# Fitting a minibinder to a GNAT family acetyltransferase

A protein surface that mixes hydrocarbon with charge poses a double problem: a partner must cover the greasy groups without stranding the polar ones away from water. Here that surface belongs to a GNAT family N-acetyltransferase from Xanthobacteraceae, and the partner is a helical minibinder of 90 residues. All structures and binding effects described here come from a predictive model, and none from experiment.

Target sequence: MNLTLHAPCNRVDLGEVYGEVSPFKWTVACQQLRMGPSYAVRDAGARALACGGFIPLGDAWENWFHAAPAAAPHMRRVLALARLTFADLPHSDPRPVETIVRTPAGARIARLLGFRRALAIDGLEIWRRDPWAVS

Starting binder: MSEKKKKKLIKIHEKRIDEHFKKRGLNDDRSKIVRRLALSFAHSLIYLIADDDDDDDDDDEEKLEKGFDLLLKNVDNSKEFIDFYFKNFQ

Predicted complex (target, then binder):
């Protein structure tokens, strides 16, 4: 299956990836699209499998990411496309990239994307990478 | 409200959060995580309140002040704040 990377992510992409979510969570997710660069990974039928992006947050970029259940058999390809998005971050803003990790699966994904664990407490972790690190 | 003004509000309130953590000596590992979540909450709050397409900017500023007062009150109870955040904003 051929997957393609698109920018920016739009509300249709979000809806296809999130499915059923509370109106409050939906509203917050839509606002995330306006806070920084965003991306969607779509399948050959133009249906979104995953969405992600970057938000400037204090002294770091927050990397957010959501995948539909249908993305699971394609996750290696999804992550290969996601790795390309770091290069698009503006060189005028050299902040490190951070992401929140709450599960072992999330930690494996973060490691494959070049993050390293920076902080851990009570099963909640902050993982960090340089935005343009060689990967 | 314009995107430029929202970004300015973000800077103001990020500084407000940072000053609160400094003033209260909140610098342990748990506090570092709480600070990060508080920044995320602040961004969401600004966009939820200020991006509403209403004509009453004075109400927006008042709502933001109340929201930030509640936020800062809750970050002092770090474990409680983390639980609150993931129940309501994840």
């Amino acid at each position: 299956m051929n997957l393609t990377l698109h920018a920016p992510c739009n509300r249709v992409d979000l809806g296809e990836v999130y499915g059923e979510v509370s109106p409050f969570k939906w509203t917050v997710a839509c606002q995330q699209l306006r806070m920084g660069p965003s991306y969607a990974v779509r399948d050959a039928g133009a249906r979104a499998l995953a969405c992600g992006g970057f938000i400037p947050l204090g002294d770091a970029w927050e990397n957010w990411f959501h995948a539909a259940p249908a993305a699971a058999p394609h996750m290696r390809r999804v992550l290969a496309l996601a790795r390309l998005t770091f290069a698009d971050l503006p060189h005028s803003d050299p902040r490190p990239v951070e992401t929140i990790v709450r599960t072992p699966a999330g930690a494996r994904i973060a490691r494959l994307l070049g993050f390293r664990r920076a902080l851990a407490i009570d099963g909640l972790e902050i993982w960090r990478r340089d935005p343009w690190a060689v990967s | 409200m314009s995107e430029k003004k929202k970004k300015k509000l973000i800077k103001i309130h990020e500084k407000r959060i940072d000053e609160h953590f400094k003033k209260r000596g909140l610098n342990d590992d748990r506090s570092k995580i709480v600070r990060r979540l508080a920044l995320s909450f602040a961004h969401s709050l600004i966009y939820l309140i200020a991006d509403d397409d209403d004509d009453d900017d004075d109400d927006d500023e008042e709502k933001l002040e109340k929201g930030f007062d509640l936020l800062l009150k809750n970050v002092d109870n770090s474990k409680e704040f983390i639980d609150f955040y993931f129940k309501n904003f994840q």

The binder's second helix makes most of the starting contacts, reaching across the target's strands to a helical region. Each step applies one or two swaps to the incumbent, the best design so far. Target residues are always labelled as such; all others belong to the binder.

## The second helix and its neighbors

Step 1 is R30F+R36G. R30 lies against target I121 and pairs with target D122, while R36 forms salt bridges with target E62 and E98 and touches target I100 and I126. The variant comes out far behind in the prediction. The model cannot place it reliably; losing both charges and introducing a helix-weakening glycine may all contribute.

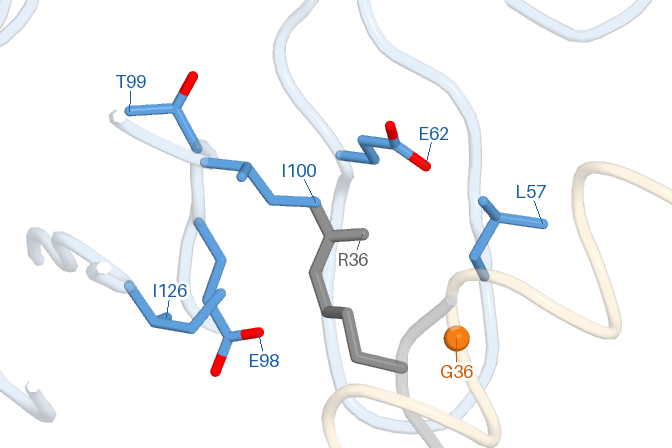
R36G near target E62, E98, I100 and I126, with the old side chain gray, the new one orange and target residues blue. Here and below, any dashes link polar atoms that lie close in one sampled model; the text counts only contacts that most of the models share.

Step 2, R35G+S40F, replaces an arginine paired with target D59 and a serine resting on target L57. By the model, this design is less likely to bind. Its placement is again uncertain, so a loosened helix cannot be distinguished from crowding by the new ring.

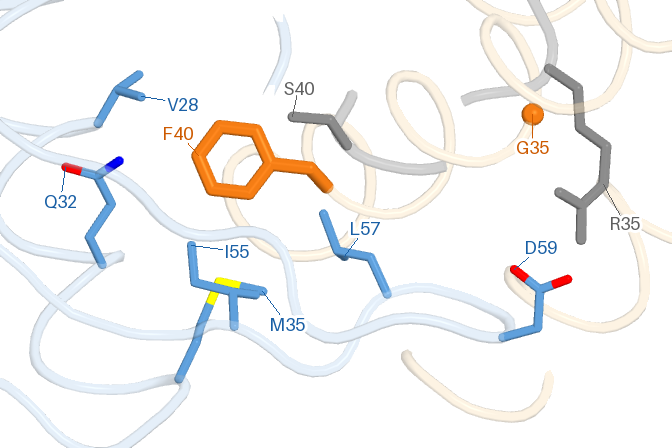
S40F and R35G with target Q32, M35, I55, L57 and D59.

Step 3 makes E14D+L48F. E14, in the first helix, hydrogen-bonds to the backbone of target G58, and L48 meets target F24 and V28. The modelled interface improves, and this becomes the incumbent. D14 only grazes target G58, while F48 lies against target F24 and T27, and S44 gains contact with target F24 and V28. A broader ring plausibly suits this patch, although neither swap is tested alone.

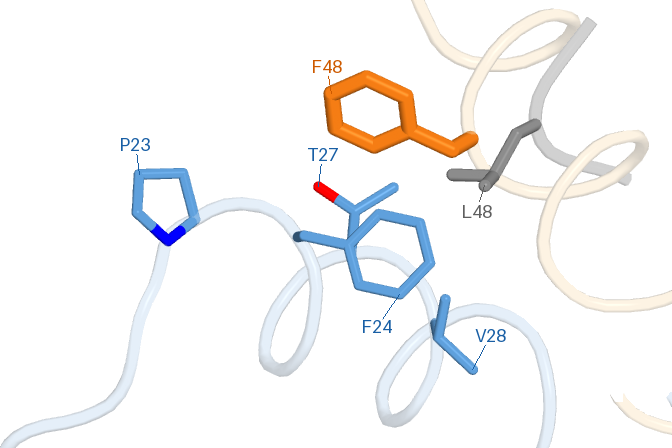
L48F beside target F24, T27 and V28.

Step 4 tries R35K+R36Y. R35 now only brushes target D59; R36 still pairs with target E62 and E98. The calculation disfavors the variant. K35 finds no lasting partner, and Y36 contacts target L57, E98, I100 and I126 without the salt bridges. The added packing may be poor compensation for the lost charge.

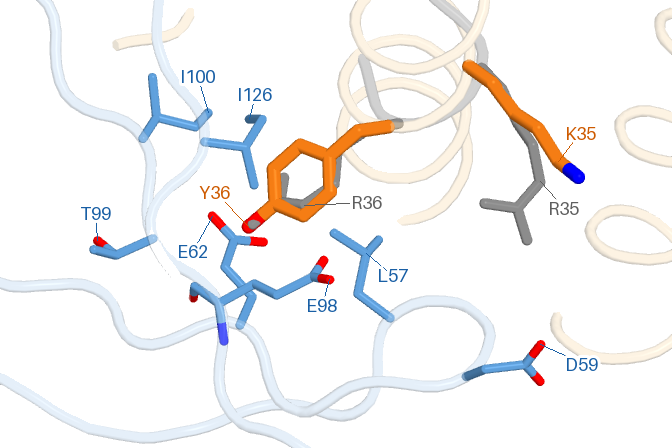
R36Y and R35K with target L57, D59, E62, E98 and I100.

Step 5 is S40R+Q90L. S40 scarcely reaches target L57, and the terminal Q90 hydrogen-bonds through its backbone to target K25. The design is predicted to bind more tightly, and both swaps are kept. In a shifted pose, R40 hydrogen-bonds to target Q32 and lies along target M35, I55 and L57, whereas L90 only skims target K25 and R102. Arginine seems the likelier contributor, offering a long hydrocarbon stem and a polar tip to a mixed surface.

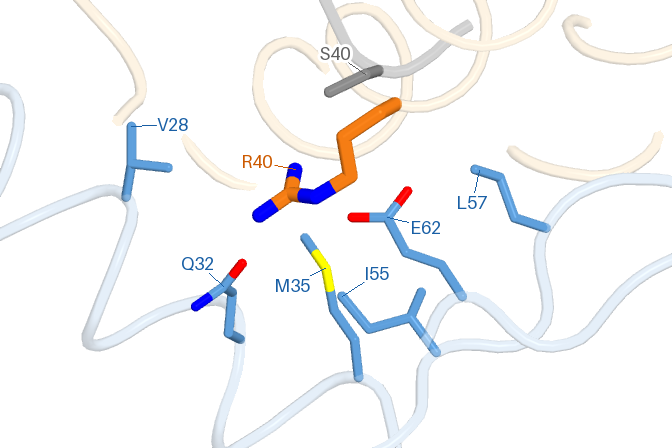
S40R among target Q32, M35, I55 and L57.

Step 6, R40L+H43E, replaces that arginine together with a histidine resting on target M35 and L57. The modelled interface deteriorates sharply. L40 touches target V28, I55 and L57 but cannot hydrogen-bond to target Q32. E43 bonds to target Q31 and keeps target M35, but leaves target L57. The lost hydrogen bond and an acid beside nonpolar groups are both plausible costs.

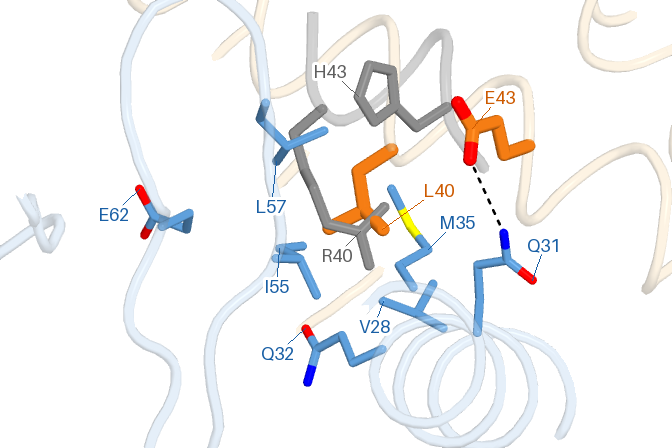
R40L and H43E with target Q31, Q32, M35, I55 and L57.

Step 7 makes R30L+I33N. R30 pairs with target D122, and I33 nestles among target L119, I121, L124 and I126. The variant is far less likely to bind, by the model, which finds no dependable arrangement for it. A polar amide in that greasy cluster is a likely cause, though the salt bridge goes too.

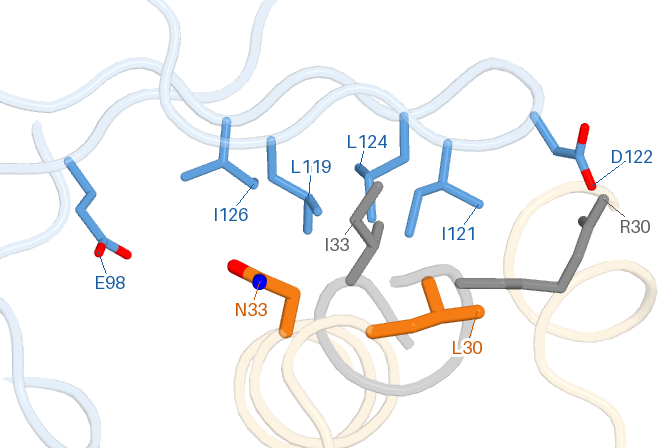
I33N and R30L near target L119, I121, D122, L124 and I126.

Step 8 is a single swap, L39Y, at a leucine lying against target L57. Predicted binding is much weaker. The tyrosine hardly reaches target L57, H43 loses target M35 and L57, and Y47 loses target M35. The larger ring appears to disturb the seating of the neighboring helical turns.

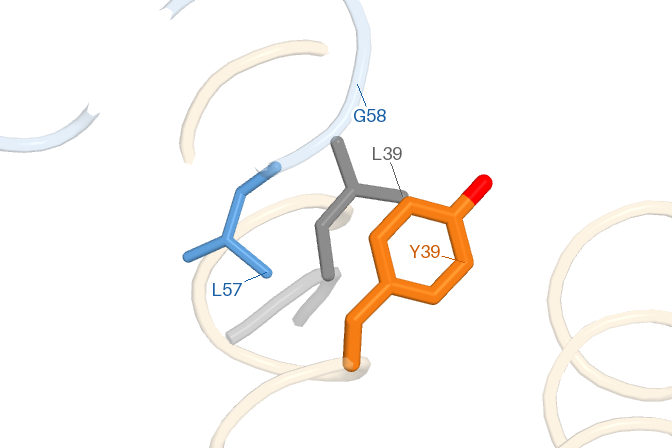
L39Y beside target L57 and G58.

## The fourth helix and the strand edge

Step 9, F86V, changes a fourth-helix residue that touches target I100, R102 and L124. It comes out ahead in the prediction and is carried forward. V86 retains only target R102, while F48 regains target F24 and T27, and I33 trades target L124 for target A120. The smaller side chain may let the rest of the binder settle, though the contacts alone do not establish why.

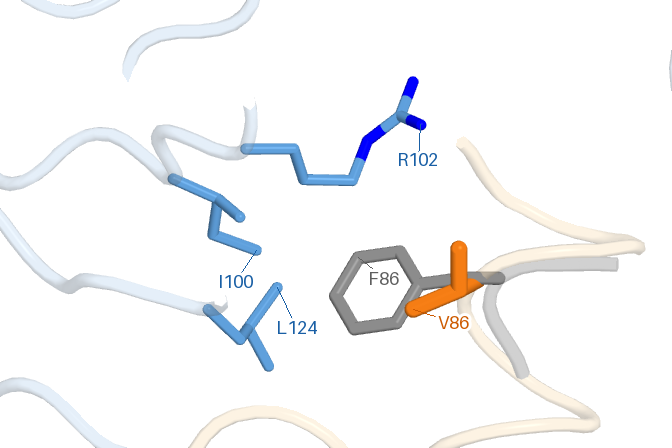
F86V with target I100, R102 and L124.

Step 10 tries R30K+K32E. R30 contacts target I121 and D122, and K32 leans on target L119. The prediction is essentially unchanged, so the incumbent stays. Both new residues keep the nonpolar contacts, but the salt bridges from position 30 to target D122 and from R35 to target D59 disappear. Neither bridge seems essential.

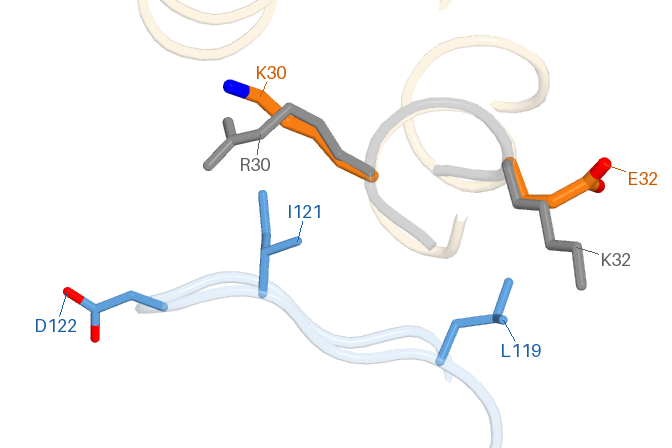
R30K and K32E near target L119, I121 and D122.

Step 11 is E62K+L90Q. The binder's own E62, in its third helix, has no persistent target contact. L90 now touches target I100 and R102, and its backbone hydrogen-bonds to target K25 and R102. The calculation favors neither design, leaving the incumbent in place. K62 also finds no partner, while Q90 keeps the packing and the bond to target K25. Leucine thus looks dispensable here, which fits R40 being the more useful swap in step 5.

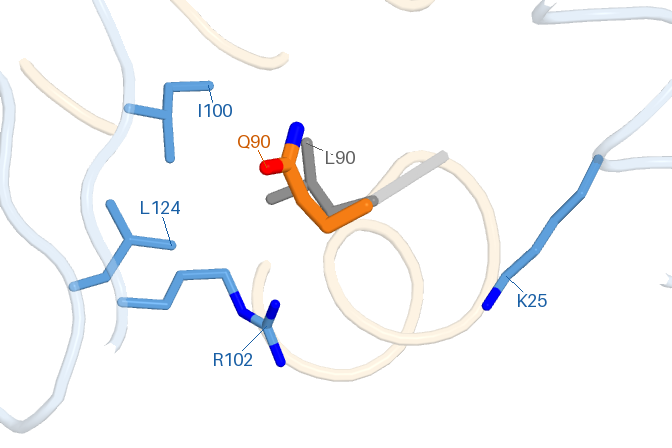
L90Q with target K25, I100 and R102.

Step 12, R30H+K32N, returns to the arginine beside target I121 and D122 and the lysine on target L119. Predicted binding holds about level, and the swaps are not kept. H30 stays on target I121 without a salt bridge, and N32 makes only glancing contact with target L119. Even R40's hydrogen bond to target Q32 lapses, suggesting that this bond alone does not account for arginine's value.

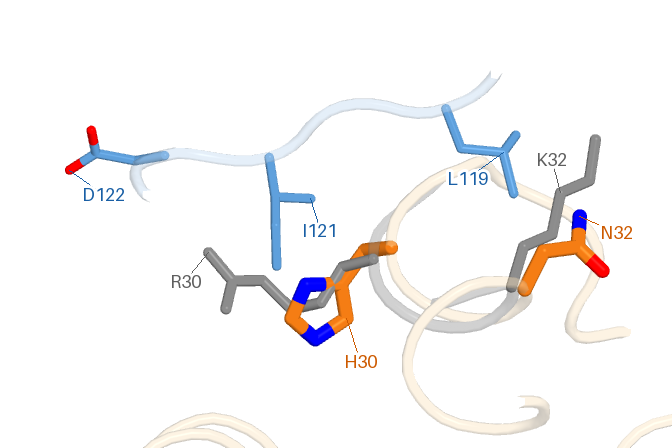
R30H and K32N beside target L119, I121 and D122.

## Around target F24 and the acidic patch

Step 13 makes N88Y, at a fourth-helix residue touching target F24. The design draws level with the incumbent in the prediction and is set aside. Y88 touches the same residue, so the ring apparently adds little.

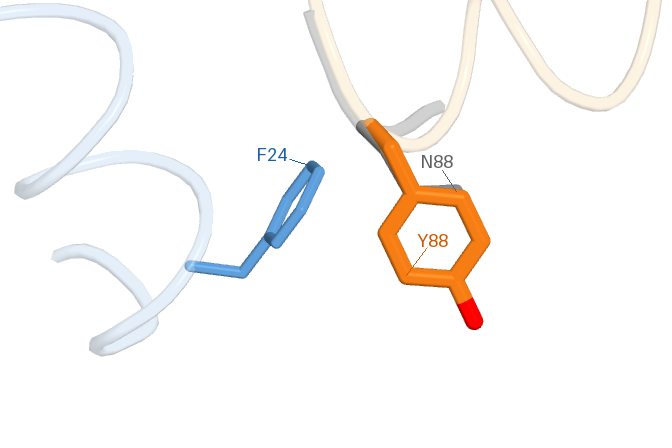
N88Y next to target F24.

Step 14 is R36K+I82W. R36 pairs with target E98 and touches target I126, while I82 lies at the fringe of target I121 and L124. The calculation strongly disfavors the pair. K36 forms salt bridges with target E62 and E98, but W82 finds no stable target contact, and R40 and H43 both lose target M35. Since the charge survives, the bulky tryptophan may be distorting the fit, though lysine cannot be cleared.

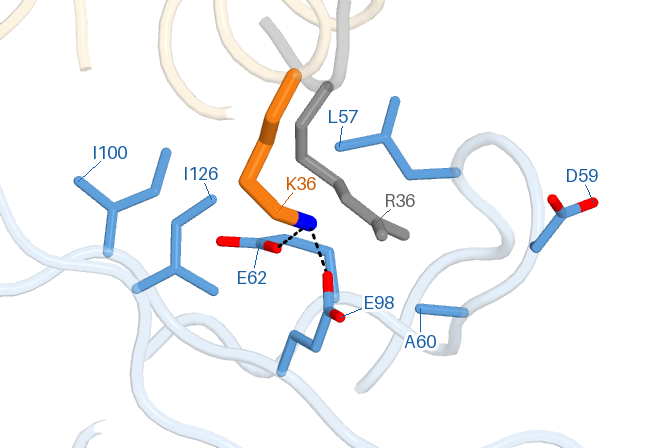
R36K with target E62, E98, I100 and I126.

Step 15 tries F48W+N88F. F48 covers target F24, T27 and V28, and N88 also meets target F24. The modelled interface is about as good as before, and the incumbent remains. W48 keeps target F24 and T27, and F88 keeps target F24. There seems to be room for larger rings, but no reward.

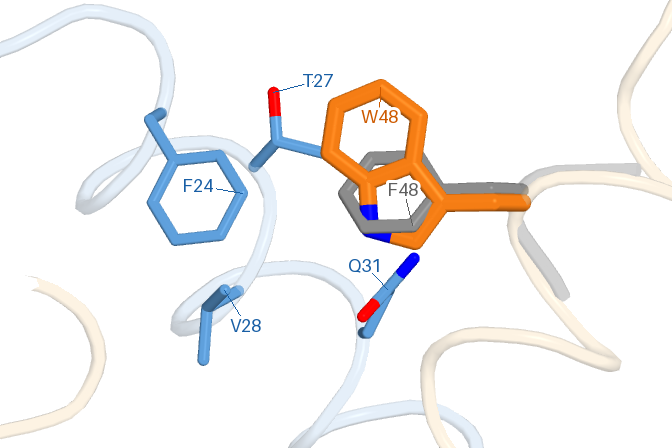
F48W beside target F24, T27 and V28.

Step 16, R35L+F48Y, alters the partner of target D59 and the ring over target F24, T27 and V28. The design falls far behind in the prediction. L35 makes no sustained contact, Y48 shifts toward target P23 and away from target V28, and H43 loses target L57. Because the bridge to target D59 was expendable earlier, its loss is an incomplete explanation; either the leucine or the added hydroxyl could be unseating the helix.

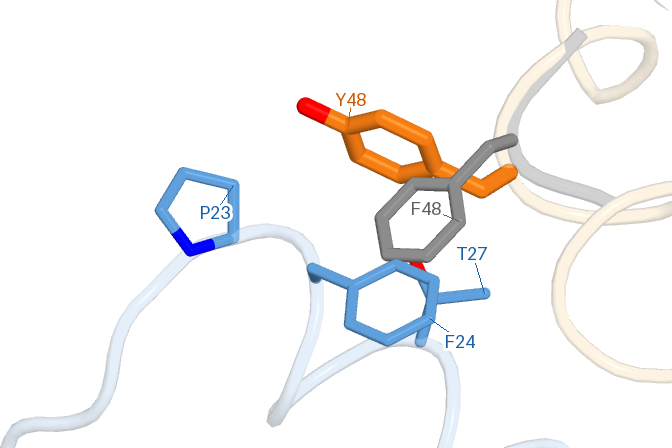
F48Y near target P23, F24 and T27, with the old binder superimposed on the new pose.

## The assembled interface

The best design is the incumbent from step 9, carrying E14D+S40R+L48F+F86V+Q90L. It comes out far ahead of the starting binder in the prediction, and its interface is modelled with confidence.

Final binder: MSEKKKKKLIKIHDKRIDEHFKKRGLNDDRSKIVRRLALRFAHSLIYFIADDDDDDDDDDEEKLEKGFDLLLKNVDNSKEFIDFYVKNFL

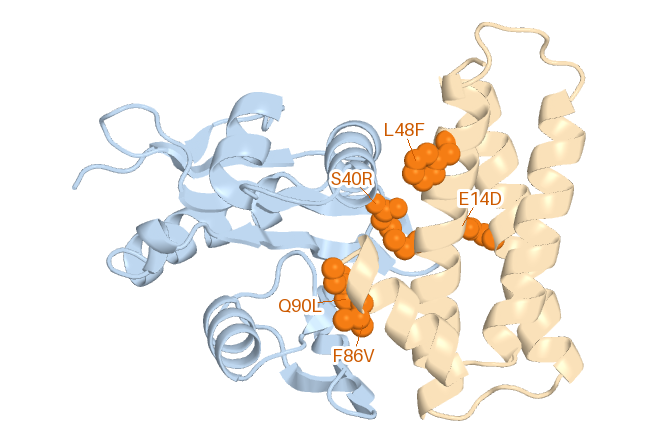
The final complex, with the target pale blue, the binder pale orange and side chains that differ from the start as orange spheres.

The predictions favor a second helix that covers three nonpolar patches. I33 sits against target L119, I121 and I126. L39, R40 and H43 gather around target L57 and M35, with leucine preferred to tyrosine at 39 and a long, polar-tipped side chain at 40. Phenylalanine at 48, or apparently tryptophan, covers target F24 and T27. In the fourth helix, valine is favored over phenylalanine at 86, while positions 88 and 90 accept some variety.

Arginines at 35 and 36, facing target D59 and E98, are prudent to keep: every design replacing either falls behind in the prediction, although always with a second swap. Positions 30 and 32 tolerate the polar alternatives tried. The calculations argue against a bulky ring at 39 and, less certainly because the swaps came in pairs, against glycine in the second helix, a polar residue at 33, leucine or phenylalanine at 40, an acid at 43, tyrosine at 48 and tryptophan at 82.